Engineer: A phenylalanine on one strand of the target meets both CDR1 and CDR3 of our nanobody. The target is an AraC-type arabinose-binding/dimerisation domain-containing protein from Fluviispira, possibly just one domain of it.

Target sequence: MPIKRTILKNDKSIFIVKLNLDANDFIAEHSSSAIVTATVTSGLGIFNVGGIENKICQGSFIFMNPDEKHSIQAFESLELIVHHINISHKVSIEAGHICGMTKN

Starting nanobody: QVQLVESGGGLVQAGGTLKLSCAASGSLSSFQNFAWYRQAPGKQRELVASILGGDIIKYADSVKGRFTISKDNAENTLYLRMNSLKPEDTAVYYCKAARKRGRDSESYWGQGTQVTVSS

Modelled complex:
Amino acid sequence: MPIKRTILKNDKSIFIVKLNLDANDFIAEHSSSAIVTATVTSGLGIFNVGGIENKICQGSFIFMNPDEKHSIQAFESLELIVHHINISHKVSIEAGHICGMTKN
Amino acid sequence: QVQLVESGGGLVQAGGTLKLSCAASGSLSSFQNFAWYRQAPGKQRELVASILGGDIIKYADSVKGRFTISKDNAENTLYLRMNSLKPEDTAVYYCKAARKRGRDSESYWGQGTQVTVSS
């Protein structure tokens, strides 16, 4: 069964999708030109960003800069809300309000 | 396409041992994730054991210390060794393997093998 993607919003500035993975399914390493955030609404897994493994569970939040490589591995049924934020200029993100951010 | 075929199920007395096999028609080395699931009558299918990324092994709490998952790439076979079997282990057991297709995983399931544990 393919990984389920439910489009919640799709416009020029923002693309929001809900992902549902079955246990032991995965999304292989890839990147986006957008800023990407992922919020785990249920389940357990590993979210790799830039070669760093992040164990994720309900409530986990992952922030990704443009072009950061990432992958997702589900340990059990896993649901995430993913935002792709498209911007026309460089974005600076300050610590204190954003977790997991790495500067390139 | 890859086909998965389970074997090794059957009737066994409580306390006994079974070894389930899941033979693949293609190479298991192209797959990243492997699992055994089971479904008892009236229950939802549950994860029993898994191998993720080649080296992360997880077990359901109900089978820890009794069951062992393994694979043999040369034989293209996934195994589940079940020791100290209990009547509550009675179920149809399914193997699952997942490999990369483009960005997403593509999963393959066996048709299942019945395990019945008598008291």
């Amino acid at each position: 069964m393919p990984i389920k993607r439910t489009i919640l919003k799709n416009d020029k500035s923002i693309f929001i999708v809900k992902l549902n993975l079955d246990a032991n399914d995965f999304i292989a390493e890839h990147s986006s030109s957008a800023i990407v955030t992922a919020t785990v609404t249920s389940g357990l897994g590993i979210f790799n960003v830039g070669g760093i493994e992040n164990k994720i569970c309900q409530g986990s939040f992952i922030f990704m800069n443009p072009d950061e490589k990432h992958s997702i591995q589900a340990f059990e049924s896993l649901e995430l809300i993913v935002h792709h934020i498209n911007i026309s200029h460089k974005v600076s993100i300050e610590a204190g309000h954003i977790c997991g951010m790495t500067k390139n | 396409q890859v086909q998965l075929v389970e074997s090794g199920g059957g009737l066994v007395q409580a306390g006994g041992t079974l070894k389930l096999s899941c033979a693949a028609s293609g190479s298991l080395s192209s797959f990243q994730n492997f699992a055994w699931y089971r479904q008892a009558p009236g229950k939802q299918r549950e994860l029993v054991a898994s191998i993720l990324g080649g080296d992360i092994i997880k077990y359901a709490d109900s089978v820890k210390g009794r069951f062992t998952i393994s694979k043999d790439n040369a034989e293209n076979t996934l195994y589940l060794r079940m020791n100290s079997l209990k009547p509550e282990d009675t179920a149809v057991y399914y193997c699952k393997a997942a490999r990369k297709r483009g960005r997403d995983s593509e999963s393959y399931w066996g048709q299942g093998t019945q395990v019945t544990v008598s008291s």

Analyst: That is the target's F26, numbering sequentially along each chain rather than by an antibody scheme. Every structure and binding effect here is computed, not measured. Each step changes the working design, the best nanobody so far.

Engineer: The first step is S105T in CDR3. The serine lies against the target's D25 and F26 and hydrogen-bonds to the F26 backbone. Does the variant still hold on as well?

Analyst: No, it is predicted to hold far less well, with no reliable pose. Threonine keeps the hydroxyl but adds a methyl, which may not fit where the two backbones pair.

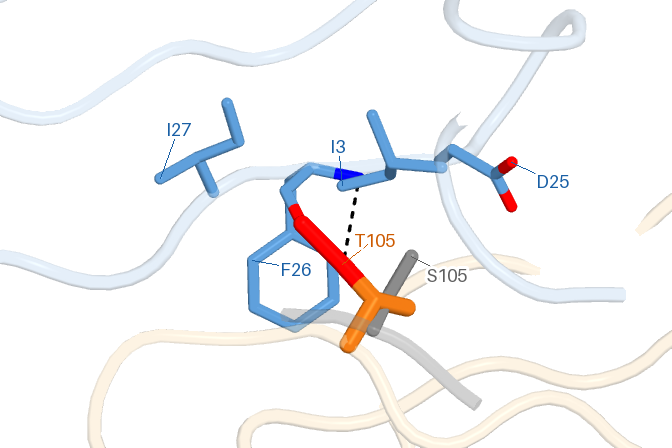
S105T beside the target's D25 and F26, with the old side chain gray, the new one orange and target residues blue. Here and below, any dashes link polar atoms that lie close in one sampled model; the text goes by what most predictions agree on, which may be fewer bonds.

Engineer: True or false: Q32R in CDR1, where glutamine rests on the target's F26, costs some binding.

Analyst: False; predicted binding is retained. Arginine rests on the same ring, and the binder's A35 now meets the target's N24. Either long side chain seems to serve, and the working design keeps Q32.

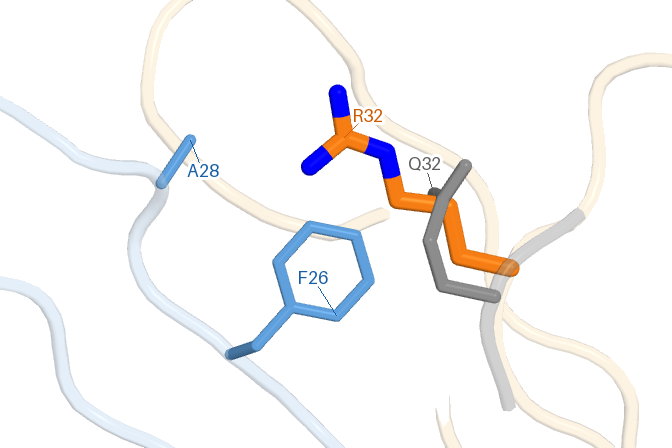
Q32R with the target's F26 and A28.

Engineer: K58 in CDR2 leans on the target's F75. Is the target bound less tightly after K58H?

Analyst: No, about equally tightly in the model. Histidine keeps that contact, and the binder's I56, K96 and A98 pick up the target's F75, N24 and F26 respectively. These bring no clear gain, so K58 stays.

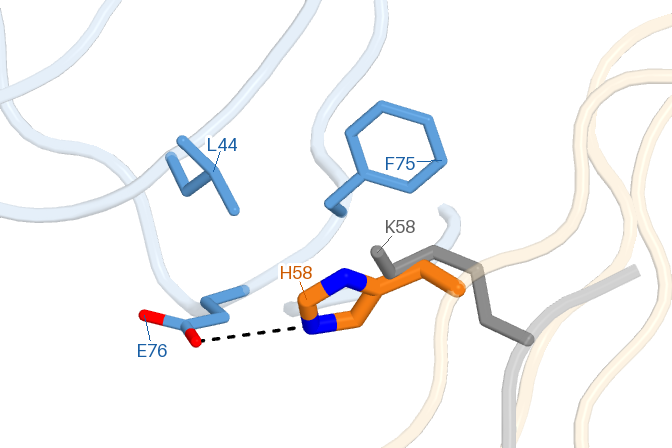
K58H with the target's L44, F75 and E76.

Engineer: What do you expect from S105Q with S107H? S105 pairs with the target's F26 backbone, and S107 hydrogen-bonds to its D25.

Analyst: Probably much weaker binding; no dependable pose emerges. Larger side chains may crowd CDR3 off the strand, though I can't divide the blame between them.

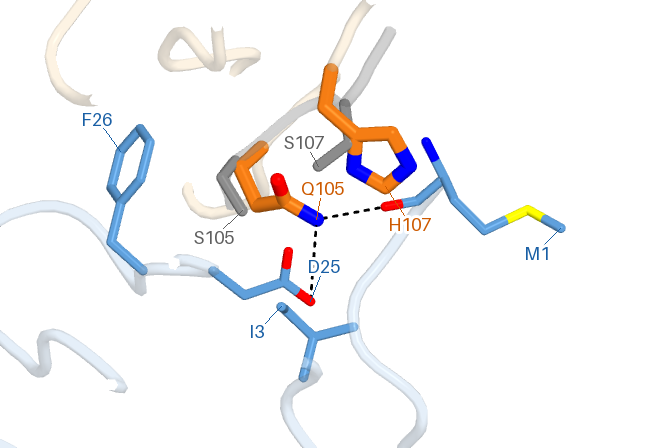
S105Q and S107H near the target's I3, D25 and F26.

Engineer: Now Q32R with G53S. Q32 touches the target's F26, while G53 in CDR2 has no steady contact. Does this variant hold on as well?

Analyst: Yes, and better, by prediction, so both changes enter the working design. R32 stays on F26, A35 meets the target's N24, and S53 grazes its Q73. Q32R alone was neutral, which points to the serine or the pairing. So faint a contact explains little; replacing glycine may steady the loop.

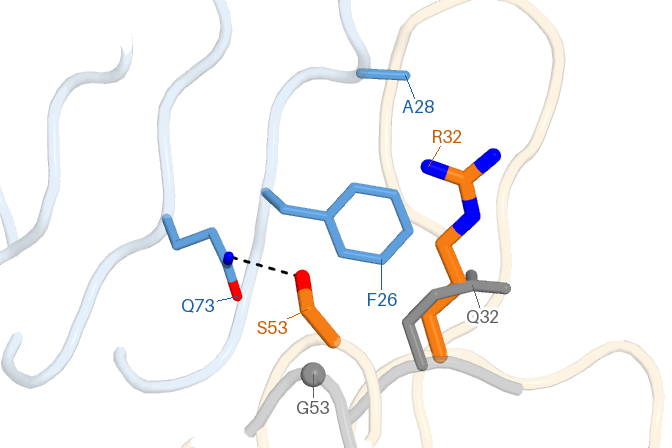
Q32R and G53S with the target's F26, A28 and Q73.

Engineer: True or false: R32Y with N33D costs binding. Both old residues touch the target's F26, and N33 hydrogen-bonds to its N24 backbone.

Analyst: True, a large predicted loss, with no trustworthy pose. Aspartate lacks asparagine's side-chain hydrogen-bond donor and brings negative charge near the target's D25. That could explain it, but so could the tyrosine's bulk.

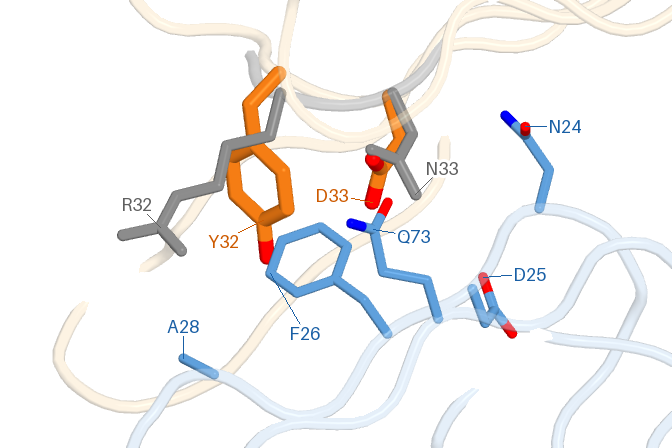
R32Y and N33D overlaid on the earlier pose, near the target's N24, D25 and F26.

Engineer: A35 sits against the target's N24, and S53 brushes its Q73. Is binding less tight after A35K with S53H?

Analyst: Yes, far less tight in the prediction, which finds no convincing placement. A long, charged lysine may not fit where alanine does, although the histidine could also be responsible.

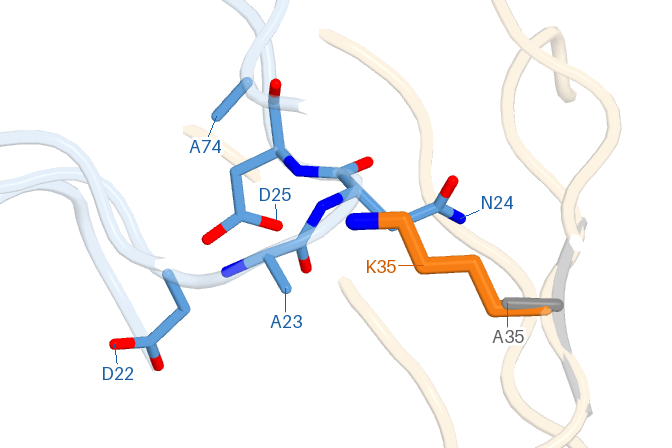
A35K overlaid on the earlier pose, near the target's A23, N24 and D25.

Engineer: What should K58R with R103S do? K58 touches the target's F75. R103 in CDR3 lies along its I27 and H30 and shares a backbone hydrogen bond with its A28.

Analyst: Probably weaken binding. R58 still reaches F75 and S103 keeps the backbone bond, but the contacts with I27 and H30 disappear. Serine's short reach is a plausible cause, though neither change is tested alone.

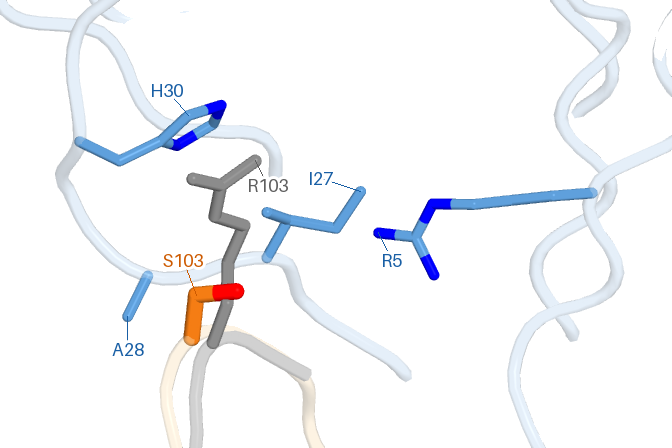
R103S with the target's I27, A28 and H30.

Engineer: Next is I56W with K58H in CDR2, where isoleucine touches the target's I46 and lysine its F75. Does the nanobody hold on as well?

Analyst: Yes, the predicted hold improves, and both changes are kept. W56 spreads across the target's I46, E53, K55 and F75 and hydrogen-bonds to E53, while H58 stays on F75. Tryptophan's broad ring and NH donor suit this mixed greasy and charged patch. K58H alone was neutral earlier, so tryptophan likely drives the gain.

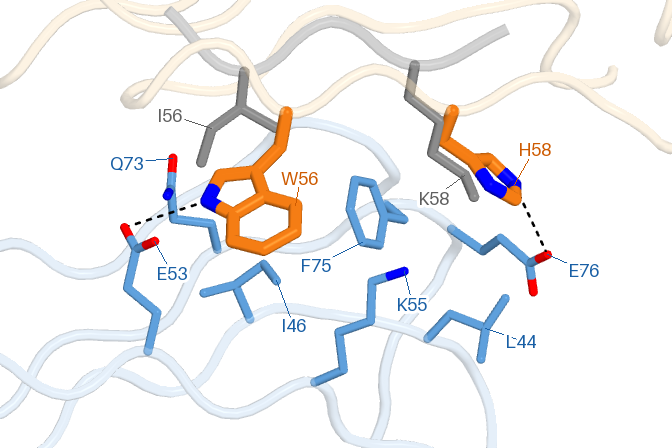
I56W and K58H with the target's I46, E53, K55 and F75.

Engineer: True or false: S50A with S107N costs binding. S50 just skims the target's F75, and S107 hydrogen-bonds to its D25.

Analyst: False; modelled binding is about the same. N107 keeps the D25 bond, A50 brushes the target's N24, and H58 adds contact with its E76. Asparagine apparently substitutes for serine as a donor. Neither change is adopted.

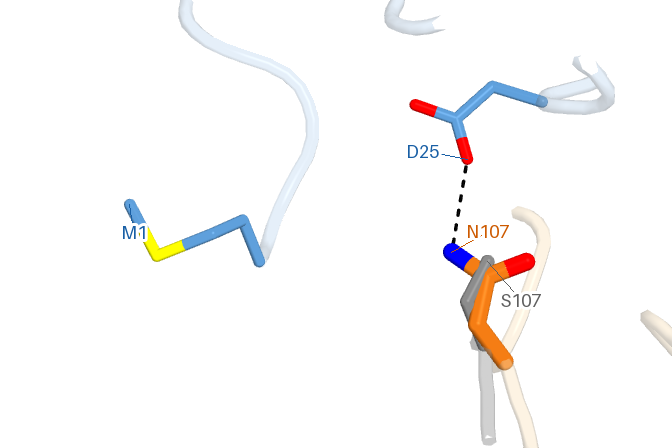
S107N with the target's M1 and D25.

Engineer: R99 in CDR3 only glances off the target's F26. Does R99L loosen the binding?

Analyst: No, it is predicted to be about equally tight. Leucine makes the same marginal contact, suggesting this side chain contributes little. R99 stays.

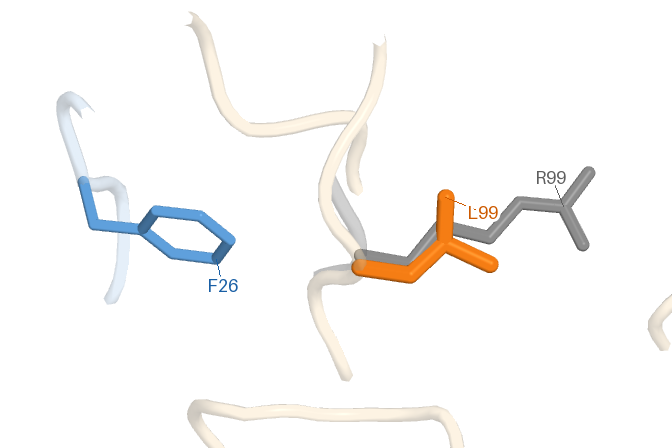
R99L beside the target's F26.

Engineer: What do you expect of L52F with S105I? L52 in CDR2 nestles against the target's N24, Q73, A74 and F75, and S105 bonds to its F26 backbone.

Analyst: Probably much weaker binding. F52 keeps leucine's neighbours, but I105, while still touching D25 and F26, loses the hydrogen bonds. The binder's N33 loses its bond to Q73, A98 leaves F26, and R103 leaves I27. New hydrogen bonds form from S50 to the target's N24 and from R103's backbone to its R5, but that brings positive charges together. I suspect isoleucine disrupts the backbone pairing, without being able to clear F52.

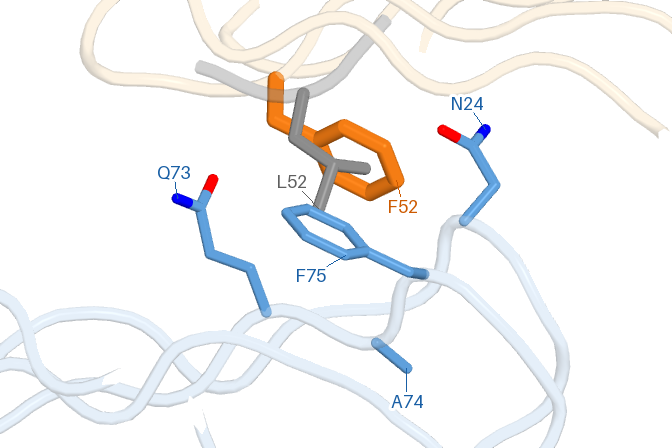
L52F with the target's N24, Q73, A74 and F75.

Engineer: With S105D alone, replacing that serine against the target's D25 and F26, does the nanobody hold on as well?

Analyst: No, the computed hold is far weaker, with no reliable pose. Aspartate can't donate serine's side-chain hydrogen bond and may repel D25. Since neutral threonine also fares badly, limited room may be the shared problem.

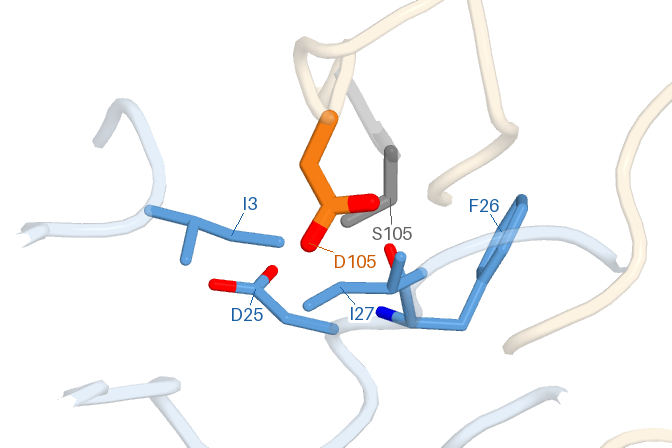
S105D overlaid on the earlier pose, near the target's D25, F26 and I27.

Engineer: True or false: A98F with S107F in CDR3 costs binding. A98 touches the target's F26, and S107 hydrogen-bonds to its D25.

Analyst: True, the predicted loss is large, and no pose is credible. Phenylalanine at 107 can't bond to D25, and either ring could crowd the interface. This pair doesn't separate the possibilities.

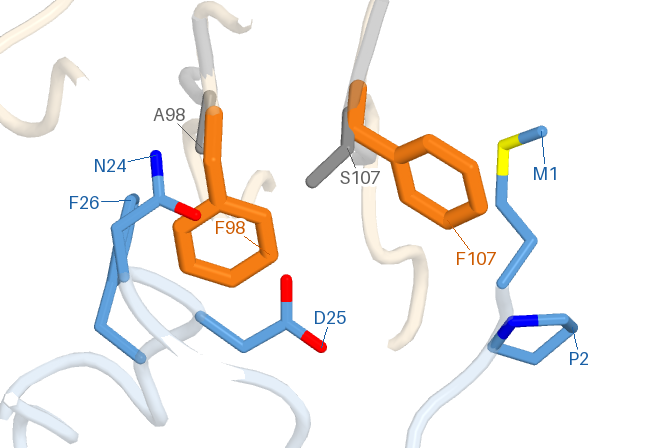
A98F and S107F overlaid on the earlier pose, near the target's N24, D25 and F26.

Engineer: R99 grazes the target's F26, and S105 pairs with that residue's backbone. Is binding less tight after R99Q with S105R?

Analyst: Yes, far less by prediction, again without a dependable pose. Position 99 tolerated leucine, whereas every replacement at 105 accompanies a large loss. The arginine is the likelier cause, probably through bulk.

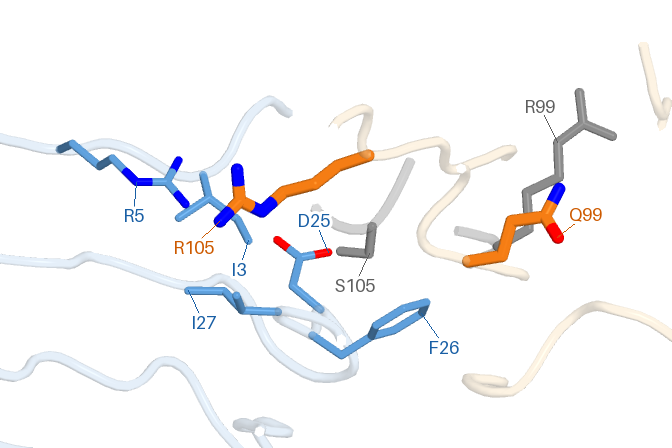
R99Q and S105R overlaid on the earlier pose, near the target's R5, D25 and F26.

Engineer: What should the reversions R32Q and W56I do? R32 rests on the target's F26; W56 covers its I46, E53, K55 and F75.

Analyst: Probably weaken binding. Q32 still touches F26, but I56 reaches only F75, and the E53 hydrogen bond is gone. Glutamine and arginine were interchangeable at 32 earlier, so this supports tryptophan's value.

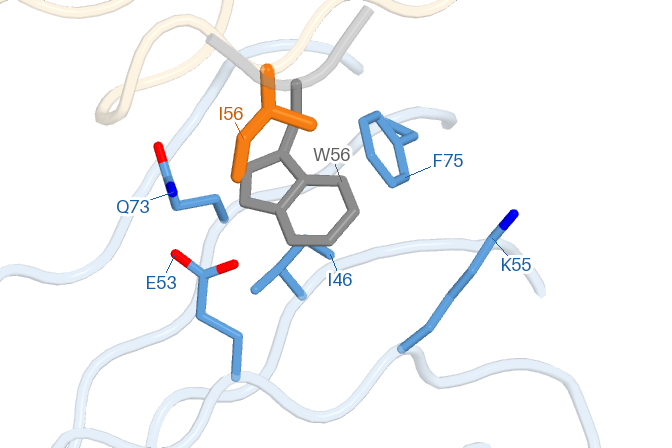
W56I with the target's I46, E53, K55 and F75.

Engineer: In the working design, S53 now hydrogen-bonds through its backbone to the target's Q73. Does S53T hold on as well?

Analyst: Yes, about as well in the model. Threonine keeps the bond, as one might expect of a backbone contact. S53 stays.

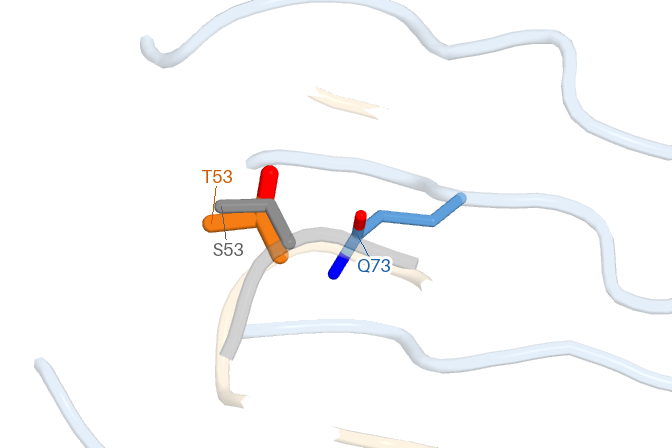
S53T beside the target's Q73.

Engineer: True or false: A98F by itself, replacing the alanine against the target's F26, costs binding.

Analyst: False; it gains predicted binding and joins the working design. F98 spans the target's N24, D25 and F26, probably filling space alanine leaves open. The binder's Y37 and S50 now hydrogen-bond to N24, while N33 stops packing against it, and Y37 and K96 lose their bonds to the target's A23 backbone. The earlier loss with S107F therefore seems to come from F107 or from the two rings together.

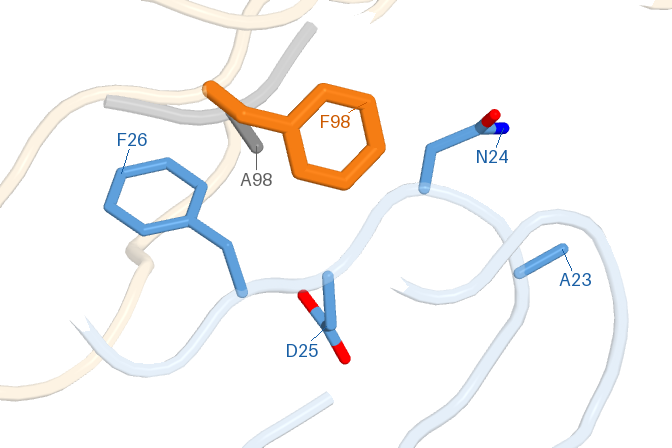
A98F with the target's N24, D25 and F26.

Engineer: Which design is best overall?

Analyst: The one carrying Q32R, G53S, I56W, K58H and A98F. It is predicted to bind far better than the start, with a confidently modelled interface.

Final nanobody: QVQLVESGGGLVQAGGTLKLSCAASGSLSSFRNFAWYRQAPGKQRELVASILSGDWIHYADSVKGRFTISKDNAENTLYLRMNSLKPEDTAVYYCKAFRKRGRDSESYWGQGTQVTVSS

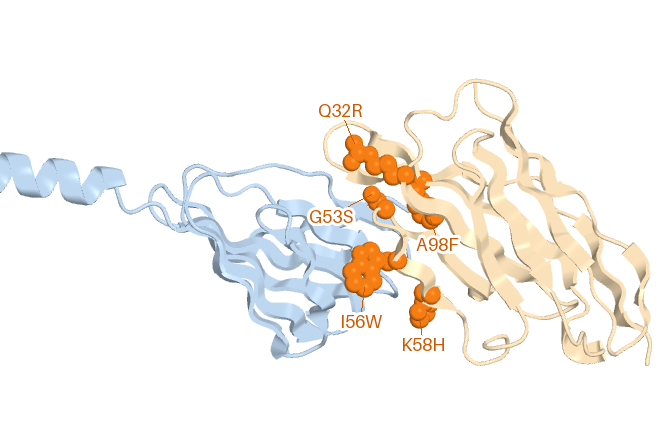
The final complex, with the target pale blue, the binder pale orange and side chains that differ from the start as orange spheres.

Engineer: So what does this target want from a binder?

Analyst: The predictions favor a CDR3 that pairs its backbone with the target's F26 and A28, with serine at 105. They favor phenylalanine at 98 over the target's N24 to F26, and tryptophan at 56 across its I46, E53, K55 and F75. Serine or threonine suits 53, and serine or asparagine suits 107.

The best model also keeps a long arginine at 103 along the target's I27 and H30, D104 in a salt bridge with its R5, and L52 against its F75, while N33, Y37 and S50 hydrogen-bond to its N24. Positions 32, 58 and 99 allow some variety.

Above all, the predictions argue against anything larger than serine at 105. On weaker evidence from paired changes, they also discourage rings at 107, aspartate at 33, lysine at 35 and a short side chain at 103.